# Mutating a minibinder against a HAD-IB family hydrolase

The target is a HAD-IB family hydrolase from Alphaproteobacteria.

Target sequence: MAGTAIFDLDLTLTRRGTWSRFVLRLNARRPLFWLQLPVMGVLALAYKLGIGSRRAVKEYGLSTLKWASRETLETAAEAFARDEVPDGLRTQVMQVLEALREDGTDLVLATASAELTAIPIARALGMTRVVATRLEWDANGHLTGRLLGENCYDTEKLKRLEVEDAREPFARPVSFYSDHVSDLPVMLWADQAIAVNPLAPMRRAALEHAISIVDWDAPPATMVE

Starting binder sequence: MEIPLDFEFFRRLYEAAVDPDDRDELRRLFDELRDLIERTSDDVVFYIDFDGDGDRFEMTKKAALAYFDFLEALLSFDEDGDGSFFYFLDRL

Predicted starting complex, target first:
């Protein structure tokens, strides 16, 4: 079934989130960072209380990287991706991607995670296109601490995929893979949708919408060889 | 007297905080730290300085207890049972 397979990244292809681990990896030896975590917590609480925004939390986290040049960040992101692909993926992911590639299926990443890490991870996975949250850089090659445009999440992820489809049409059928209910708009748009290791909200939505559920942490049948 | 809060402790804390399956380990690490701070005299200064090269952040005993109580509440956040605080951040 040649076509296009579009994947969410965090907790769909990977066992854990990627962006926060990258931010921590780069900042762990900086004492100031450990004082910035409480501030990020206050912003996250404000968001949950309805008086803050998802964007403010994300941009504060991004601001913790302003000390590093673009070269430093891109080099670190390449290194992070080299570690994540062999060691951070769900058990079945490489087998699934290889089977799709052998069938001539285009592989696309669509994630709220930042382009900085998403692009080198996608490259390591052999993916042809990346739709991810964009970052703003200043003239001196440092992050401004702001997103470039909107967070690639929920309905904005769908809008970004529709723009990409208009620019360079996805071969049909389009399959979409995600673990999280925030991706339901994209799942309903795709020709086929698959819920990967879903928690309860996504599992309920999958049952409601007749979306297939898979467990990519289970060993493949041929893995014993 | 001055007591450093070293990188190895923060590394253990970070590793426990990013994995929702390590909630008990996270609690244990904070309990160990709180016990250490509470056993010291009130005139001891705690400081964060990993390699001696720059930023040094000093805290009185009272400030250290307040900071780590807040940090524990933050890192133990688990709305909707989705996992750790960092898991929540990655969903944003």
């Amino acid at each position: 079934m040649a076509g296009t397979a579009i994947f969410d990244l965090d907790l769909t292809l990977t066992r854990r989130g990627t962006w926060s681990r990258f931010v921590l990896r780069l900042n762990a030896r900086r004492p100031l960072f450990w004082l910035q975590l409480p501030v990020m917590g206050v912003l996250a609480l404000a968001y949950k209380l309805g008086i803050g925004s998802r964007r403010a939390v994300k941009e504060y986290g991004l601001s913790t990287l302003k000390w590093a040049s673009r070269e430093t960040l891109e080099t670190a992101a390449e290194a992070f991706a080299r570690d994540e692909v062999p060691d951070g993926l769900r058990t079945q992911v490489m087998q699934v991607l290889e089977a799709l590639r052998e069938d001539g299926t285009d592989l696309v990443l669509a994630t709220a995670s930042a382009e900085l890490t998403a692009i080198p991870i996608a490259r390591a996975l052999g993916m042809t296109r990346v739709v991810a949250t964009r970052l703003e850089w200043d003239a001196n090659g440092h992050l401004t601490g702001r997103l470039l445009g909107e967070n690639c999440y929920d309905t904005e992820k769908l809008k970004r995929l529709e723009v990409e489809d208009a620019r360079e049409p996805f071969a049909r059928p389009v399959s979409f893979y995600s673990d999280h209910v925030s991706d339901l708009p994209v799942m309903l748009w795709a020709d086929q949708a698959i819920a990967v290791n879903p928690l309860a909200p996504m599992r309920r939505a999958a049952l409601e919408h007749a979306i297939s559920i898979v467990d990519w942490d289970a060993p493949p049948a041929t893995m014993v060889e | 007297m001055e007591i450093p809060l070293d990188f190895e402790f923060f590394r253990r804390l970070y590793e426990a905080a990013v994995d929702p399956d390590d909630r008990d380990e996270l609690r244990r690490l904070f309990d160990e730290l709180r016990d250490l701070i509470e056993r010291t005299s009130d005139d001891v200064v705690f400081y964060i300085d990993f390699d001696g090269d720059g930023d040094r952040f000093e805290m009185t005993k009272k400030a250290a207890l307040a900071y780590f109580d807040f940090l524990e509440a933050l890192l133990s956040f688990d709305e909707d049972g989705d996992g750790s605080f960092f898991y929540f951040l990655d969903r944003l």

All structures and effects on binding described here are computed predictions that have not been tested by experiment.

## F7Y/D53N

The first mutant, F7Y/D53N, ranks better than the starting design. In the binder's first helix, Y7 lies against target A28 and R29 just as the phenylalanine did, while adding a polar hydroxyl. D53N removes a negative charge from a loop position that has no steady contact with the target in either form. Elsewhere, binder F85 gains contact with target A44, and binder D90 is no longer close to the like-charged target D10. Neither mutation can be credited separately, and both enter the parent sequence, the best design so far, from which the next mutant is made.

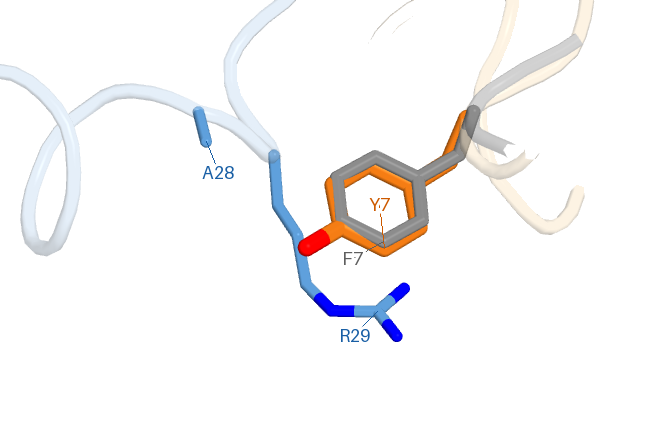
F7Y beside target A28 and R29, with the old side chain in gray, the new one in orange and target residues in blue. Throughout, dashed lines are the polar contacts of just the one model drawn; the discussion ignores those that don't recur across predictions.

## L74T

L74T, in helix 3, is expected to help. The leucine touches target L37 and G41, whereas the smaller threonine keeps only G41. Nearby, binder L71 gains target W34 and P38, and binder F77 reaches target A44, although a few contacts are lost, including the salt bridge from binder E79 to target K48. A shorter side chain may let its neighbors settle more closely against the target helix. T74 is carried forward.

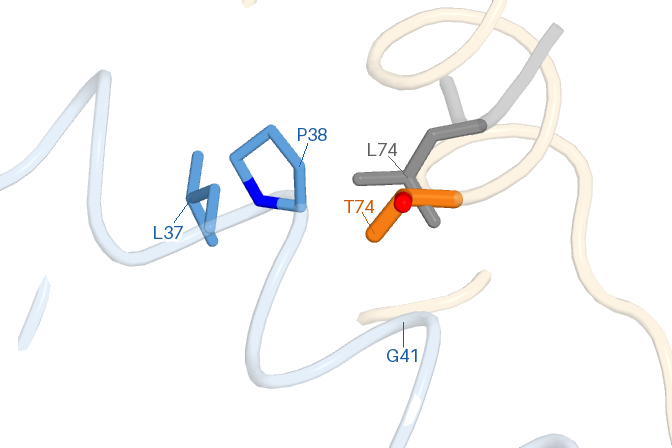
L74T with target L37, P38 and G41.

## D55E/L89I

The pair D55E/L89I is predicted to be tolerated, without a gain. The longer loop residue E55 only grazes target P31 and L32. In helix 4, I89 covers target S20 and M40 as leucine does, which suggests that either branching pattern fits there. The parent sequence is unchanged.

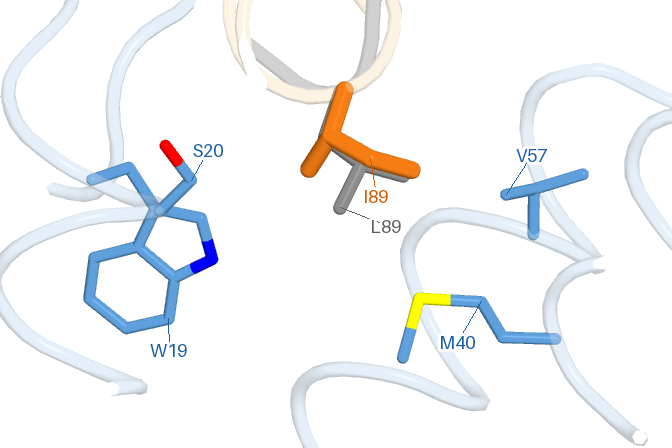
L89I among target W19, S20, M40 and V57.

## L71V/T74Y/F88L

The triple mutant L71V/T74Y/F88L ranks far worse and is dropped. It cannot be placed reliably on the target, so only the old contacts offer clues. In the parent sequence, L71 rests on target W34, L37 and P38, T74 faces target G41, and F88 of helix 4 meets target A44 and Y47. Shrinking two hydrophobic side chains could leave gaps, and a tyrosine could crowd the close approach to glycine, but these effects cannot be separated.

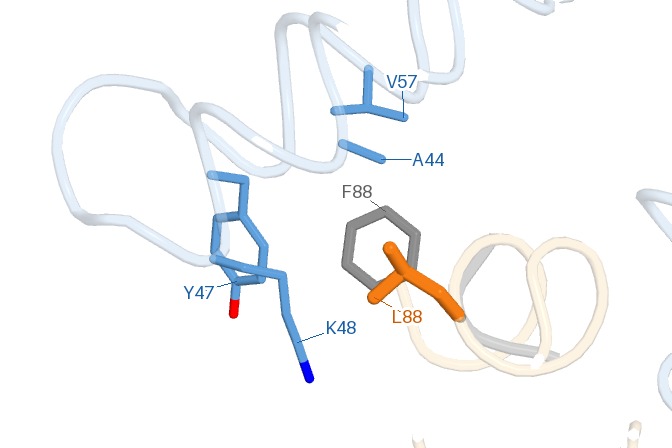
F88L with target A44, Y47, K48 and V57.

## D19Y

D19Y leaves the ranking about level. The aspartate, in a binder loop, has no steady partner, while the tyrosine lies against target R16, and neighboring binder V18 picks up target R21. Aromatic rings often pack well on arginine, but here the added contact brings no predicted benefit, and D19 stays.

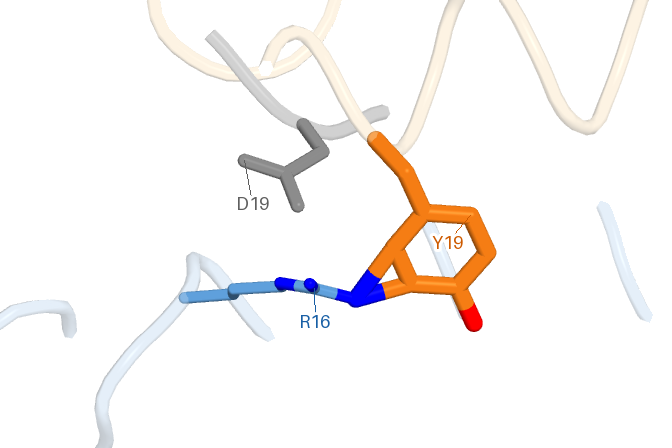
D19Y next to target R16.

## F10M/Y87F

Together, F10M/Y87F are predicted to be severely damaging. M10 in helix 1 still touches target W34, but with a flexible chain in place of an aromatic ring. In helix 4, F87 keeps target L11 and loses the tyrosine's contact with target R16. Either change could be responsible, and a few new contacts elsewhere do not compensate. Neither mutation is kept.

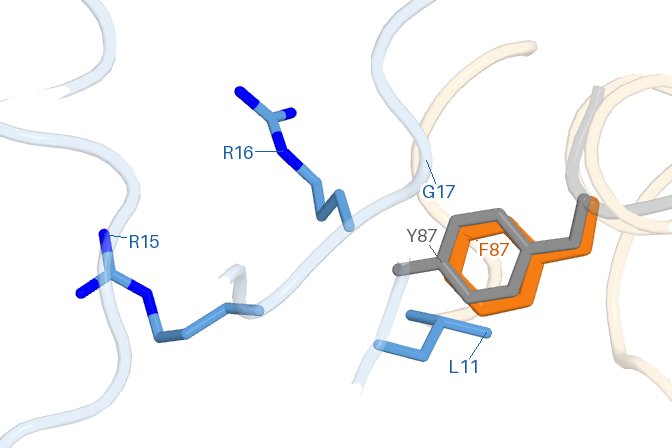
Y87F with target L11, R15, R16 and G17.

## F57L/E79R

F57L/E79R is expected to hurt. On the binder's third strand, F57 spans target P31, L32 and L35, and the smaller leucine no longer reaches L32. The loop residue E79 only brushes target Y47 and K48; arginine makes fuller contact with Y47 but brings a positive charge toward the lysine. Reduced hydrophobic coverage and charge repulsion are both plausible causes, and the parent sequence stands.

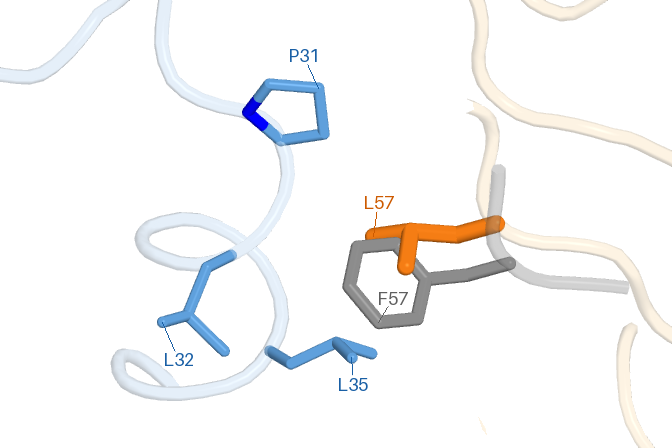
F57L beside target P31, L32 and L35.

## F10I

The single mutation F10I ranks far worse and is discarded. Phenylalanine reaches from helix 1 to target W34, but isoleucine makes no steady contact with the target. The surroundings shift too, with binder I48, D51 and Y67 losing target P31, R29 and L35, respectively. Since the mutant containing M10 also fares badly, the likely requirement is the reach and flat face of an aromatic ring, beyond simple hydrophobicity.

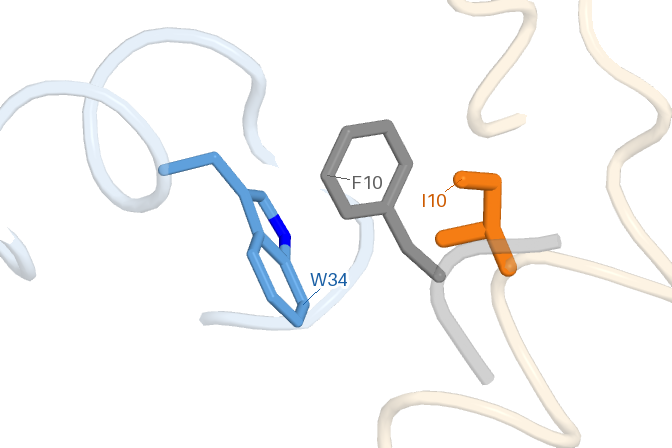
F10I and target W34.

## D55E

On its own, D55E is predicted to be neutral. The extra methylene preserves the charge and extends a glancing contact with target P31 to L32, without forming a firm interaction. The parent sequence retains D55.

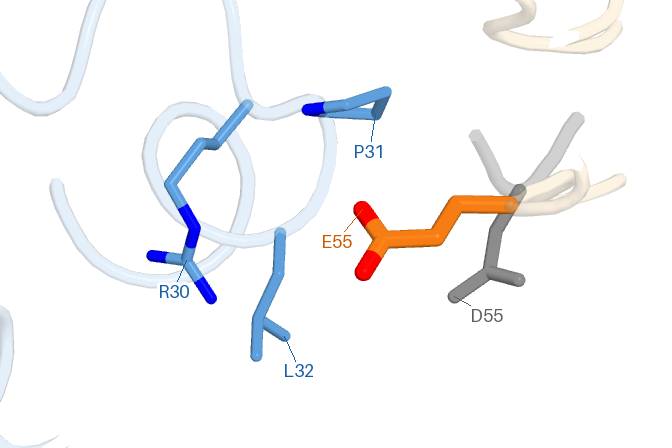
D55E near target R30, P31 and L32.

## F57E/F86W/R91Y

F57E/F86W/R91Y is expected to hurt greatly, and no dependable bound arrangement emerges. F57E puts a charge where the parent sequence covers nonpolar target P31, L32 and L35. In helix 4, F86W enlarges a ring seated against target S20 and L24, while R91Y removes the cation that pairs with target D179. Each is a possible liability, and all three are left behind.

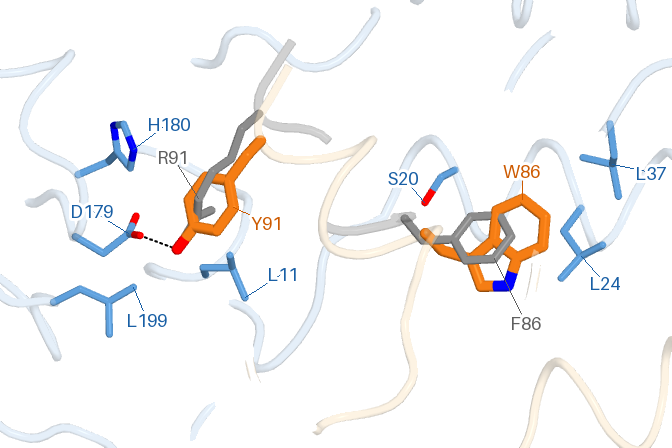
R91Y and F86W with target L11, S20, L24, L37, D179, H180 and L199.

## D51E

The loop mutation D51E is predicted to be tolerated. Aspartate forms a salt bridge with target R29, whereas glutamate finds no steady partner. That bridge therefore seems to contribute little, as is common for ion pairs that compete with water. With no gain, the mutation is not adopted.

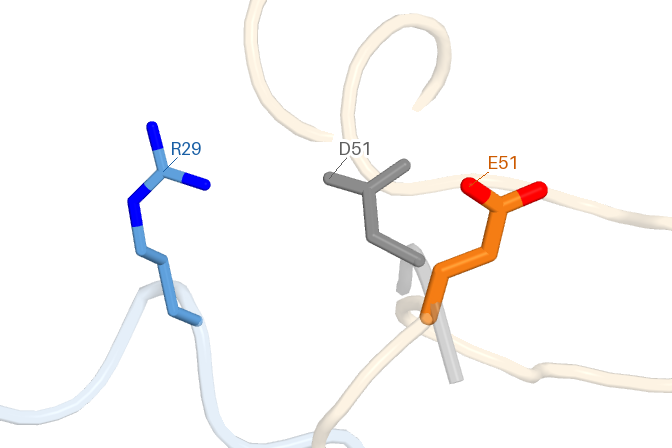
D51E beside target R29.

## L71V/E79Y/R91L

Combining L71V/E79Y/R91L gives a mutant that ranks far worse. V71 loses target W34 and only skims L37 and P38, and Y79 makes just marginal contacts around target A44. L91 preserves a backbone hydrogen bond to target R54 but gives up the salt bridge to D179 and the contact with H180. The losses at binder positions 71 and 91 are the likeliest explanations, though neither is isolated. The parent sequence stays as it is.

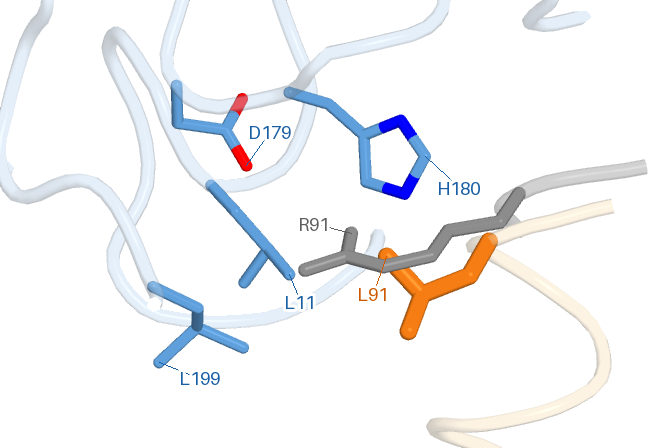
R91L with target L11, D179, H180 and L199.

## F86Y

F86Y, in helix 4, is predicted to be damaging and is not kept. Both rings sit against target S20 and L24, and the backbone hydrogen bond to S20 survives, so the contacts do not explain the result. One possibility is that the added hydroxyl is partly buried without a partner.

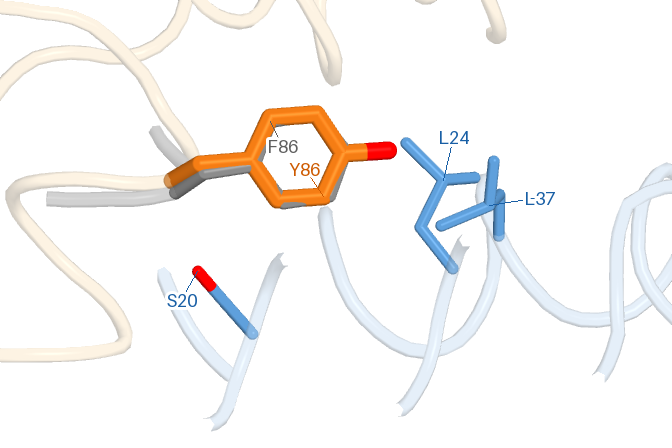
F86Y among target S20, L24 and L37.

## I48L/Y87D

I48L/Y87D is predicted to be advantageous. On strand 2, leucine keeps the isoleucine's contact with target P31 and adds L35. D87 still touches target L11 and R16 and now hydrogen bonds to the backbone of G17. Binder D90 also gains a bond to the backbone of target T18, while the backbones of binder R91 and L92 lose bonds to target R54 and K58. Carboxylates are good acceptors for backbone NH groups, which may explain why aspartate suits this target loop. Both mutations join the parent sequence.

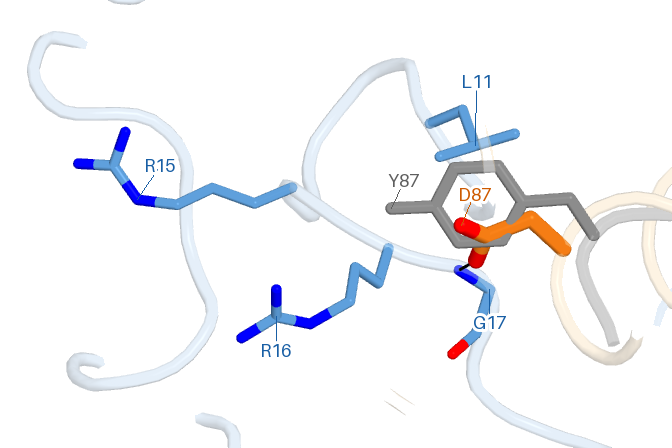
Y87D with target L11, R15, R16 and G17.

## L48I/F70L

The mutant L48I/F70L ranks about the same as the new parent sequence and is not adopted. Restoring I48 gives up target L35, and L70 in helix 3 only grazes target P38, on which the phenylalanine rests. Unless the two effects cancel, neither contact matters much, which hints that Y87D supplies most of the preceding gain.

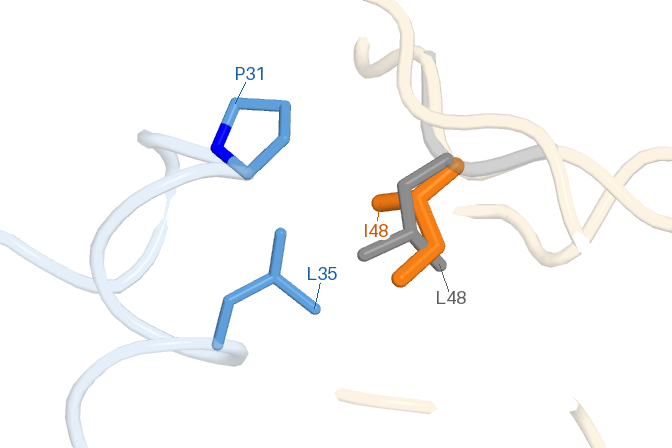
L48I beside target P31 and L35.

## L48M/D55E/F70A

L48M/D55E/F70A is expected to help. M48 maintains the leucine's contacts with target P31 and L35, and A70 still meets target P38 despite losing the ring. Where D55 merely brushes target P31, E55 lies against it, forms a salt bridge with target R30 and hydrogen bonds to the backbone of target L32. D55E alone is neutral in an earlier parent sequence, so these interactions may depend on the surrounding mutations. All three changes are carried forward.

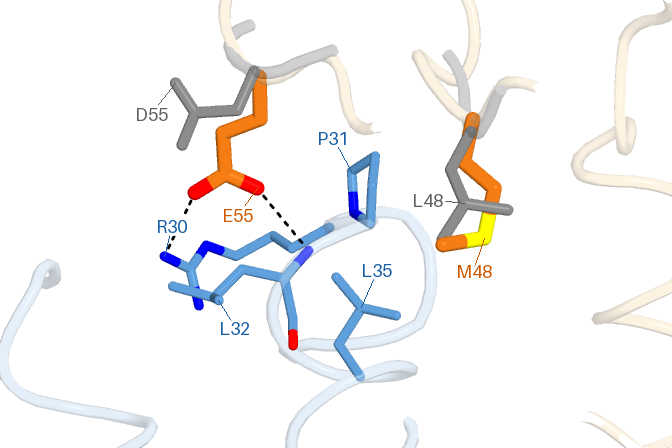
L48M and D55E with target R30, P31, L32 and L35.

## D21A/D51E

D21A/D51E is predicted to make little difference. In this parent sequence neither loop position has a steady contact with the target, and neither gains one, consistent with a minor role for both. The two aspartates remain.

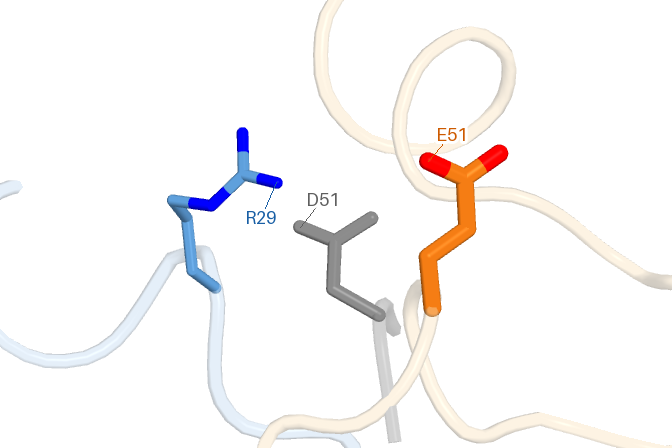
D51E with target R29.

## The resulting design

The best design overall carries F7Y/I48M/D53N/D55E/F70A/L74T/Y87D. It ranks far better than the starting binder, and its interface is modeled with confidence.

Final sequence: MEIPLDYEFFRRLYEAAVDPDDRDELRRLFDELRDLIERTSDDVVFYMDFDGNGERFEMTKKAALAYFDALEATLSFDEDGDGSFFDFLDRL

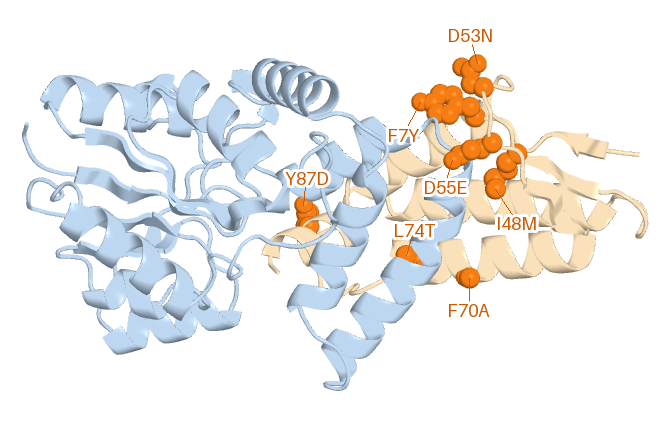
The final complex, with the target in pale blue, the binder in pale orange and side chains that differ from the start as orange spheres.

## What the target wants from a binder

The predictions favor broad hydrophobic coverage of the target from P31 to G41. The clearest requirement is binder F10 against target W34, where isoleucine is severely damaging. Binder Y14, F50, F57, Y67 and L71 complete this patch, and every mutant that replaces F57 or L71 ranks worse, although each also carries other changes. Position 48 accepts several aliphatic side chains, position 70 can be as small as alanine, and threonine is preferred to leucine at position 74, opposite target G41.

Along binder helix 4, the favored pattern is more polar. D87 and D90 hydrogen bond to the target backbone from G17 to S20, and R91 pairs with target D179. Beside them, position 86 does better with phenylalanine than with tyrosine against target S20 and L24.

Loop contacts appear to depend on context. Binder E55 engages target R30 and L32 in the best design, whereas a ring added at position 19 or a salt bridge lost at position 51 changes little. The predictions argue against removing the ring at position 10 or adding a hydroxyl at 86 and, less certainly, against shrinking 57, 71 or 88, placing a bulky residue at 74, or removing the positive charge at 91.